Student: How can a binder grip a site that mixes greasy side chains with charged and polar ones? The target is an Aspergillus CENP-V/GFA domain-containing protein: MSTSSTSTNQPSQTSDTNRSSDPFVVQGTCYCQRTTYTTTAPLYGLTYCYCRMCRLLHGAPFAAFTNVESSHFHWARSDRLVEINLSQYATRTICGDCHSPMTMVYHAKSHEVGIVAVTVDERNSKGKVPETVGEHIFLESKPAWFVIPEDGGERSMGILERMRGVVPEGL

The starting design is a 78-residue minibinder: MLTPEEMKELYEKDPSKLAEILAKDPEFRKQFSEEKLKKLFEIYEDAQGQPKDSEHYMVFQLALQIFLEKWIAYLESQ

The two are predicted to dock like this:
Amino acid sequence: MSTSSTSTNQPSQTSDTNRSSDPFVVQGTCYCQRTTYTTTAPLYGLTYCYCRMCRLLHGAPFAAFTNVESSHFHWARSDRLVEINLSQYATRTICGDCHSPMTMVYHAKSHEVGIVAVTVDERNSKGKVPETVGEHIFLESKPAWFVIPEDGGERSMGILERMRGVVPEGL
Amino acid sequence: MLTPEEMKELYEKDPSKLAEILAKDPEFRKQFSEEKLKKLFEIYEDAQGQPKDSEHYMVFQLALQIFLEKWIAYLESQ
Repeated sequence: MSTSSTSTNQPSQTSDTNRSSDPFVVQGTCYCQRTTYTTTAPLYGLTYCYCRMCRLLHGAPFAAFTNVESSHFHWARSDRLVEINLSQYATRTICGDCHSPMTMVYHAKSHEVGIVAVTVDERNSKGKVPETVGEHIFLESKPAWFVIPEDGGERSMGILERMRGVVPEGL
Repeated sequence: MLTPEEMKELYEKDPSKLAEILAKDPEFRKQFSEEKLKKLFEIYEDAQGQPKDSEHYMVFQLALQIFLEKWIAYLESQ
């Protein structure tokens, strides 16, 4: 009995590691599915931000972000993608058709992409949004009508020390 | 002349006013390169007129905090 497992098979191909054509860890989509992305690494972190910009841009009492290393984030369909620069410090993206918010990248922390957590298509992904909220930030701006979940996440009225990395380099 | 404690209090109450005071303080300005000071005060200007919970204001507060910590550490070392 030959061991069929080794002599044939370890594929000599590297196709299963190609970022553009290989299996992804996560995929995500806007509502209308015209703007989509994949990742080739797990997502990390989960932050709820209650600042005014996040609440208004996301139409909600907060925005939820998770992260991935930029080198592992890939737009798959982006011909309807719109970049929004409401300050010189960050670029946000939306789908130009359905207006779903998709990502946020601080220019000074461009090694990571902030993914709008609800865009992650967990049903069709190997990875998922982290199940534990790490932090709630800008709680001083939380709408009075919203009650914060009891989820064990760190609670901060304002910004956290680790947000100092969003300040432009050279200071 | 503000003490470190007074500066910390003013930072919490009115960081824009603290930045304006420091902008005119020759000893503060000597501690930082002109390039760094230019960047700080451009960030300050971008934040003026913006809500305190805006991205502009957040970046200003963080940038000012970095400078204030270094300035206070210098003053306390004298």

Tutor: It must cover the greasy surface while giving buried polar groups partners in place of water. All structures and mutation effects here are inferred from computed predictions, not measured.

Student: Would D to T at position 53 with M to V at 58 strengthen the binder's grip? Its loop aspartate bonds with target R52, R55 and S141; the methionine contacts target Y106, F138 and I159.

Tutor: No, the predicted grip weakens, and no reliable pose emerges. These beta-branched replacements may fit poorly, but their effects are inseparable.

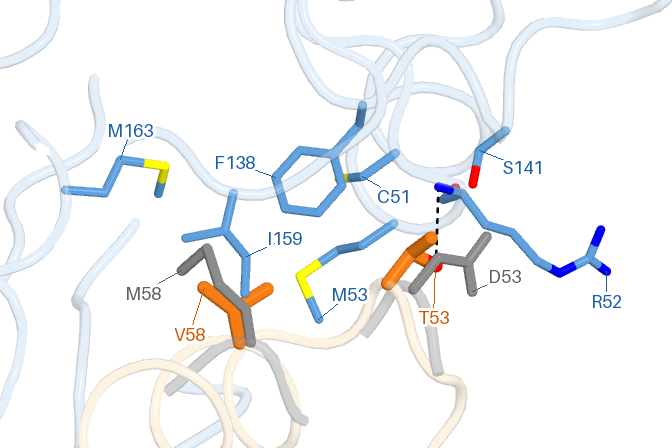
D to T at 53 and M to V at 58, old side chains gray and new orange, with target residues including R52 and F138 blue. Throughout, dashed lines are the polar contacts of just the one model drawn; the discussion ignores those that don't recur across predictions.

Student: Is binding worse or better with Q to E at position 65, which grazes target E161 and R164?

Tutor: Neither; predicted binding is about unchanged, despite a new salt bridge to R164. The parent sequence, our best so far, stays.

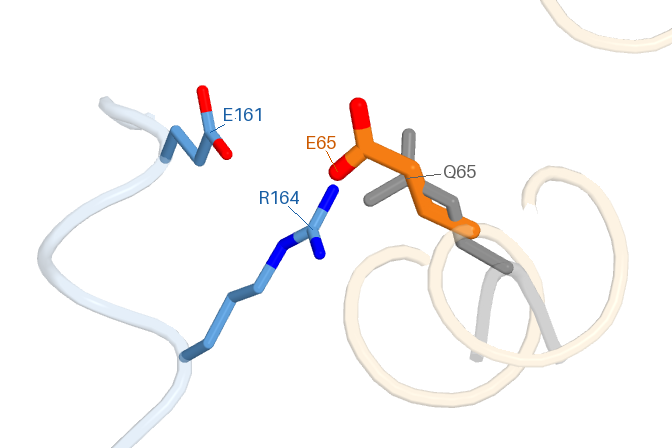
Q to E at 65, with target E161 and R164.

Student: Does K to H at position 70, which brushes target L171, damage the interface?

Tutor: No, binding likely holds. Histidine makes no lasting contact, suggesting that touch matters little. The parent sequence stays.

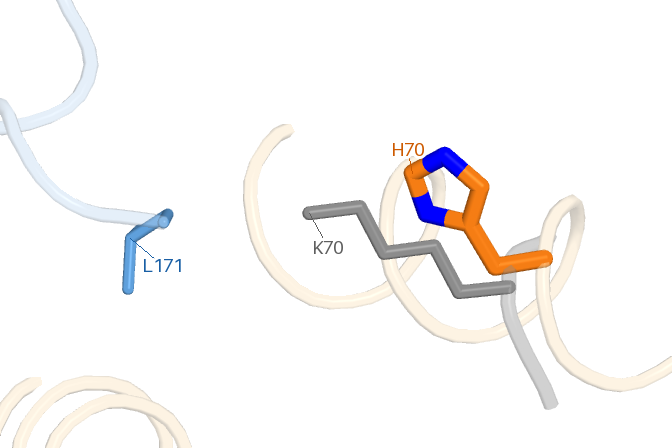
K to H at 70, with target L171.

Student: Is A to R at position 23 with K to L at 39 an improvement? The alanine lies outside the interface; the lysine touches target L171 and hydrogen-bonds to E169's backbone.

Tutor: No, predicted binding is similar, so neither is kept. Leucine retains L171 without the hydrogen bond, which seems dispensable.

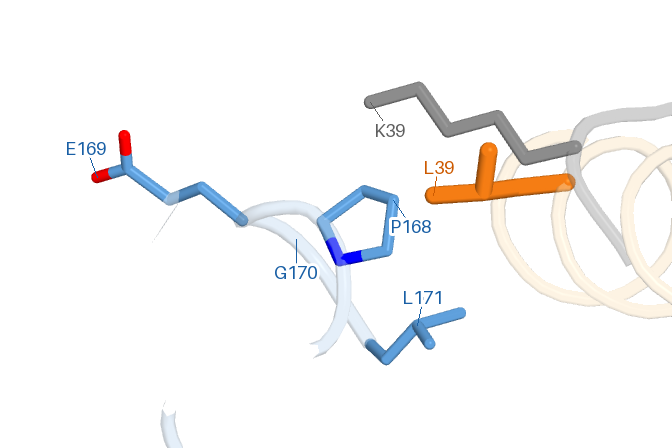
K to L at 39, with target E169 and L171.

Student: Which way does affinity shift with K to N at that same position 39 and E to Q at 55? The glutamate touches target M53, hydrogen-bonds to S87 and pairs with R92.

Tutor: Downward; affinity likely drops sharply, with no dependable pose. Neutralizing position 55 or shortening 39 could be responsible.

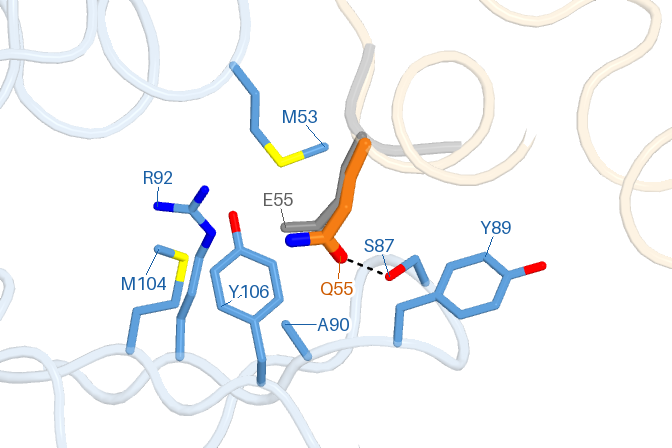
E to Q at 55, with target M53, S87 and R92.

Student: Would M to L at position 58 with A to L at 63 strengthen the grip? The methionine meets target Y106, F138 and I159; the alanine skims V167 and L171.

Tutor: No, the predicted grip is far weaker and the pose uncertain. Branching at 58 or bulk at 63 may spoil the fit.

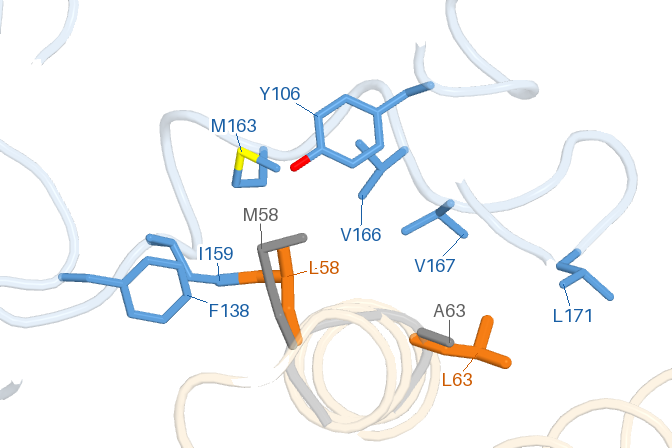
M to L at 58 and A to L at 63, with target Y106, F138 and V167.

Student: Is binding worse or better with V to I at position 59 and L to E at 62? The valine touches target Y89; the leucine rests against I159, M163, R164 and V167.

Tutor: Predicted to be worse, without a settled pose. Burying charge among greasy residues is a plausible cause, though isoleucine may contribute.

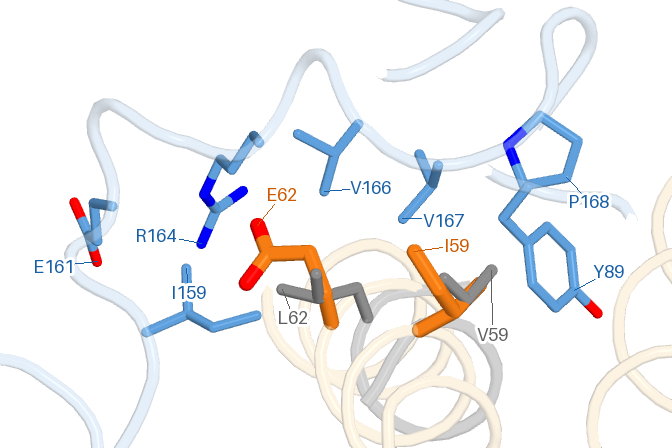
V to I at 59 and L to E at 62, with target Y89, I159 and V167.

Student: Does D to E at position 53 with V to F at 59 damage the interface? The aspartate engages target R52, R55 and S141, and the valine Y89.

Tutor: Yes, binding likely suffers. Glutamate merely leans on R52. Phenylalanine reaches more target surface, but binder M58 loses target Y106 and I159. Lost polar bonds or crowding could explain it.

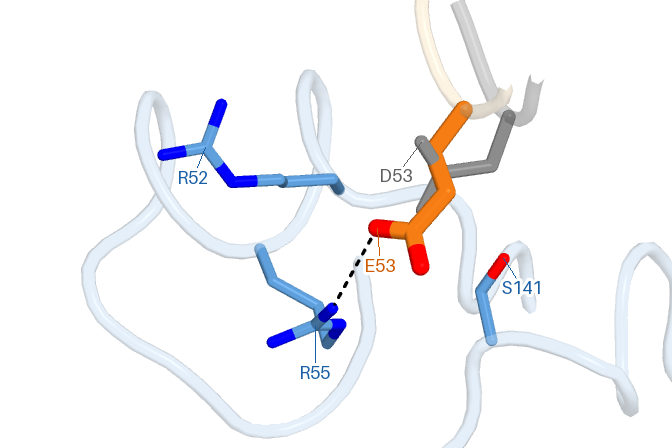
D to E at 53, with target R52, R55 and S141.

Student: Is E to D at position 55 with Q to G at 65 an improvement? The glutamate contacts target M53, S87 and R92; the glutamine grazes E161 and R164.

Tutor: Yes, a predicted improvement, and both mutations enter the parent sequence. Aspartate keeps the S87 hydrogen bond without the R92 salt bridge, while glycine just brushes R164. These contacts don't explain the gain.

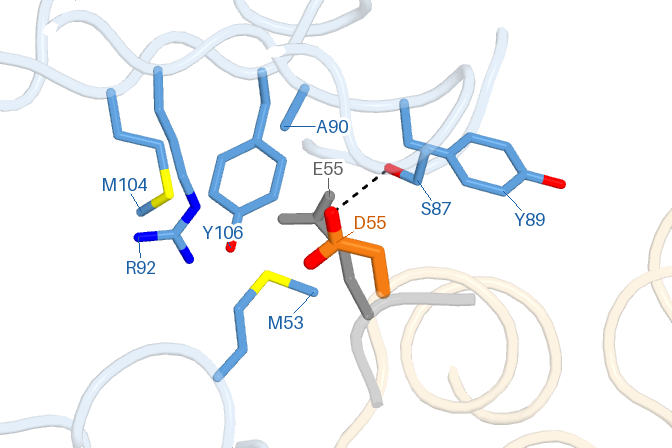
E to D at 55, with target S87 and R92.

Student: Which way does H to E at position 56 shift affinity? The histidine now lies against target S87 and Y89 and hydrogen-bonds to Q88.

Tutor: Upward; affinity likely rises, and the mutation is kept. Glutamate only skims target L86, S87 and Y89, leaving the reason unclear.

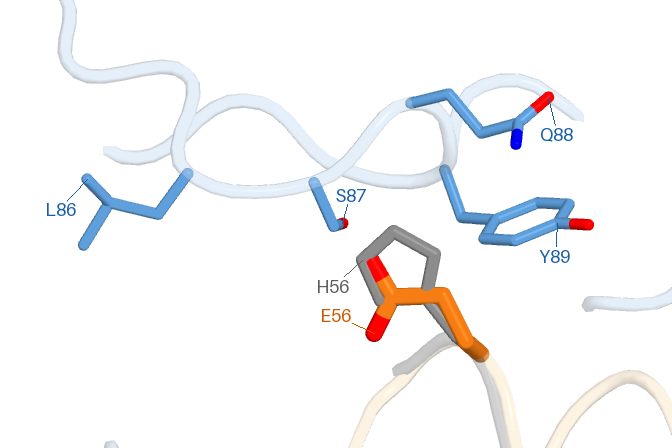
H to E at 56, with target S87, Q88 and Y89.

Student: Would Q to H at position 31, which has no stable target contact, strengthen the grip?

Tutor: No, predicted binding stays roughly level, probably because histidine doesn't engage the target either. It isn't kept.

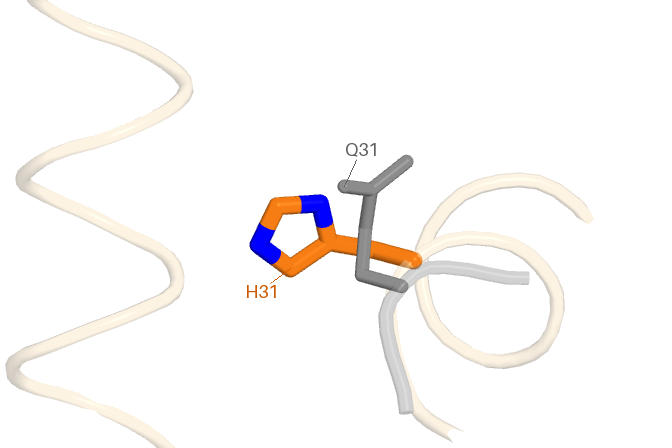
Q to H at 31, with no target residue close enough to draw.

Student: Is binding worse or better with L to A at position 62, now against target I159, E161, R164 and V167?

Tutor: Far worse, by prediction. Alanine hardly reaches that patch, and binder M58 loses target I159. This round isolates the leucine, suggesting its nonpolar bulk anchors the helix.

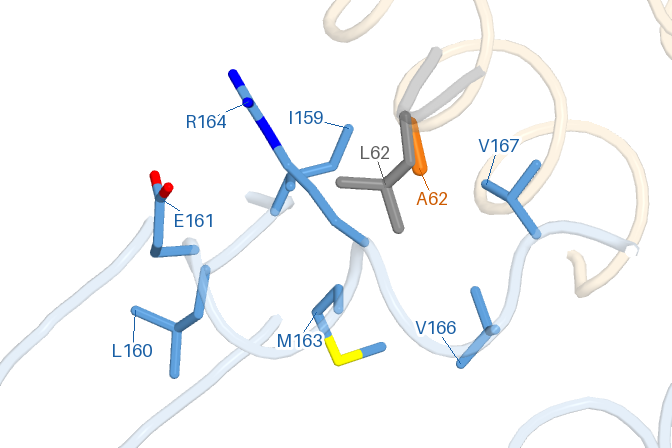
L to A at 62, with target I159, R164 and V167.

Student: Does E to D at both positions 45 and 69 damage the interface? The former has no lasting contact; the latter forms a salt bridge with target R164.

Tutor: No, it likely benefits binding, and both join the parent sequence. The bridge survives, although target E161's like charge is close. Binder M58 and L62 gain target M163, and binder Q61 gains target I159. Repacking may help, but neither mutation alone earns credit.

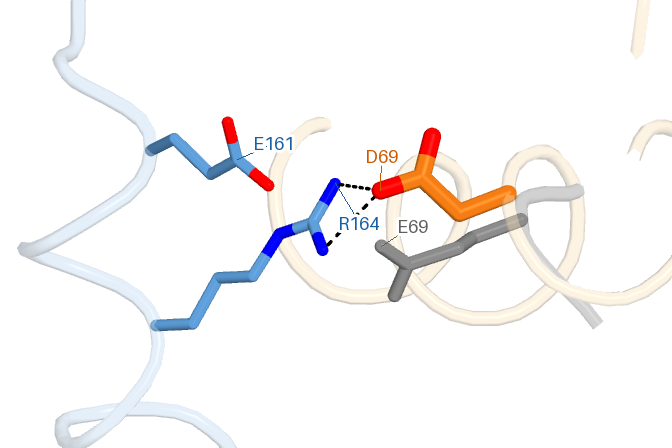
E to D at 69, with target E161 and R164.

Student: Is Y to Q at position 11 with V to N at 59 an improvement? The tyrosine grazes target I159; the valine contacts Y89.

Tutor: No, a large predicted regression. Glutamine reaches target L160 and asparagine meets Y89 and P168, but binder Q61 and L62 lose target I159. A polar amide may suit position 59 poorly, though either mutation could be responsible.

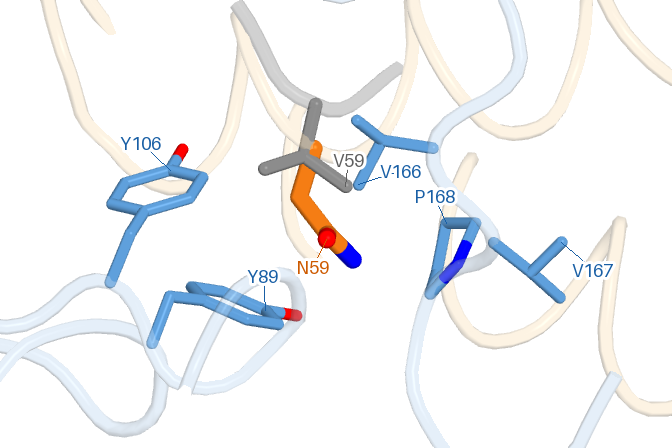
V to N at 59, with target Y89 and P168.

Student: Which way does affinity shift with D to T at position 53 and D to Y at 69? The former touches target C51 and F138 and hydrogen-bonds to S141 and R52's backbone; the latter pairs with R164.

Tutor: Downward; affinity likely drops steeply, with no trustworthy pose. Losing either carboxylate could remove useful polar bonds.

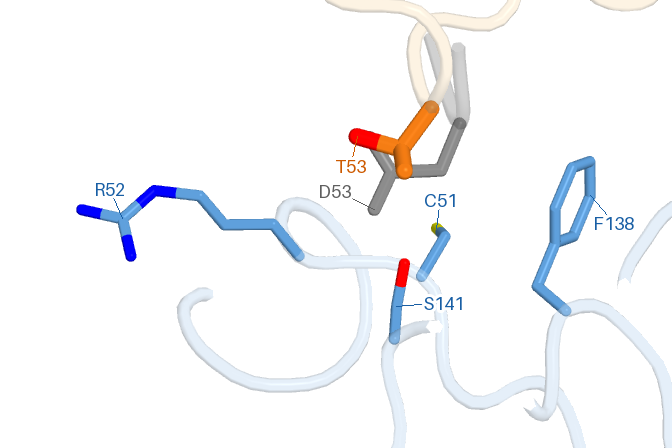
D to T at 53, laid onto the earlier design's pose, with target R52 and S141.

Student: Which design is best overall?

Tutor: The one from round 13, with predicted binding far better than at the start: MLTPEEMKELYEKDPSKLAEILAKDPEFRKQFSEEKLKKLFEIYDDAQGQPKDSDEYMVFQLALGIFLDKWIAYLESQ

It carries E to D at positions 45, 55 and 69, H to E at 56 and Q to G at 65, and its interface is confidently modelled.

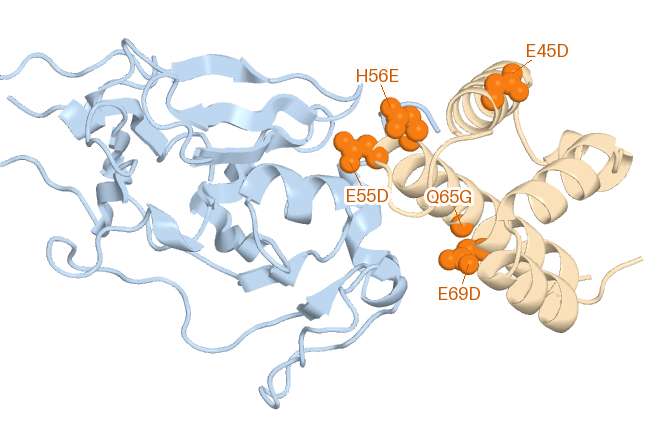
The final complex, target pale blue and binder pale orange, with side chains changed from the start as orange spheres.

Student: What does this target want from a binder?

Tutor: The predictions favor a nonpolar helix face. Binder L62, against target I159 and M163, has the clearest support. Beside it, binder M58 covers target Y106 and F138, and binder V59 meets target Y89, while the untested binder I66 and F67 extend the face to target V167 and L171.

Around that face they favor short acids: binder D53 for target R52 and S141, binder D55 for target S87, and binder D69 for target R164. Glutamate is also preferred to histidine at binder position 56.

They disfavor shrinking binder L62. Paired mutations suggest, less certainly, avoiding charge at 62, branching at 58, larger or polar residues at 59, bulk at 63, a longer acid at 53, and neutral replacements at 53, 55 or 69.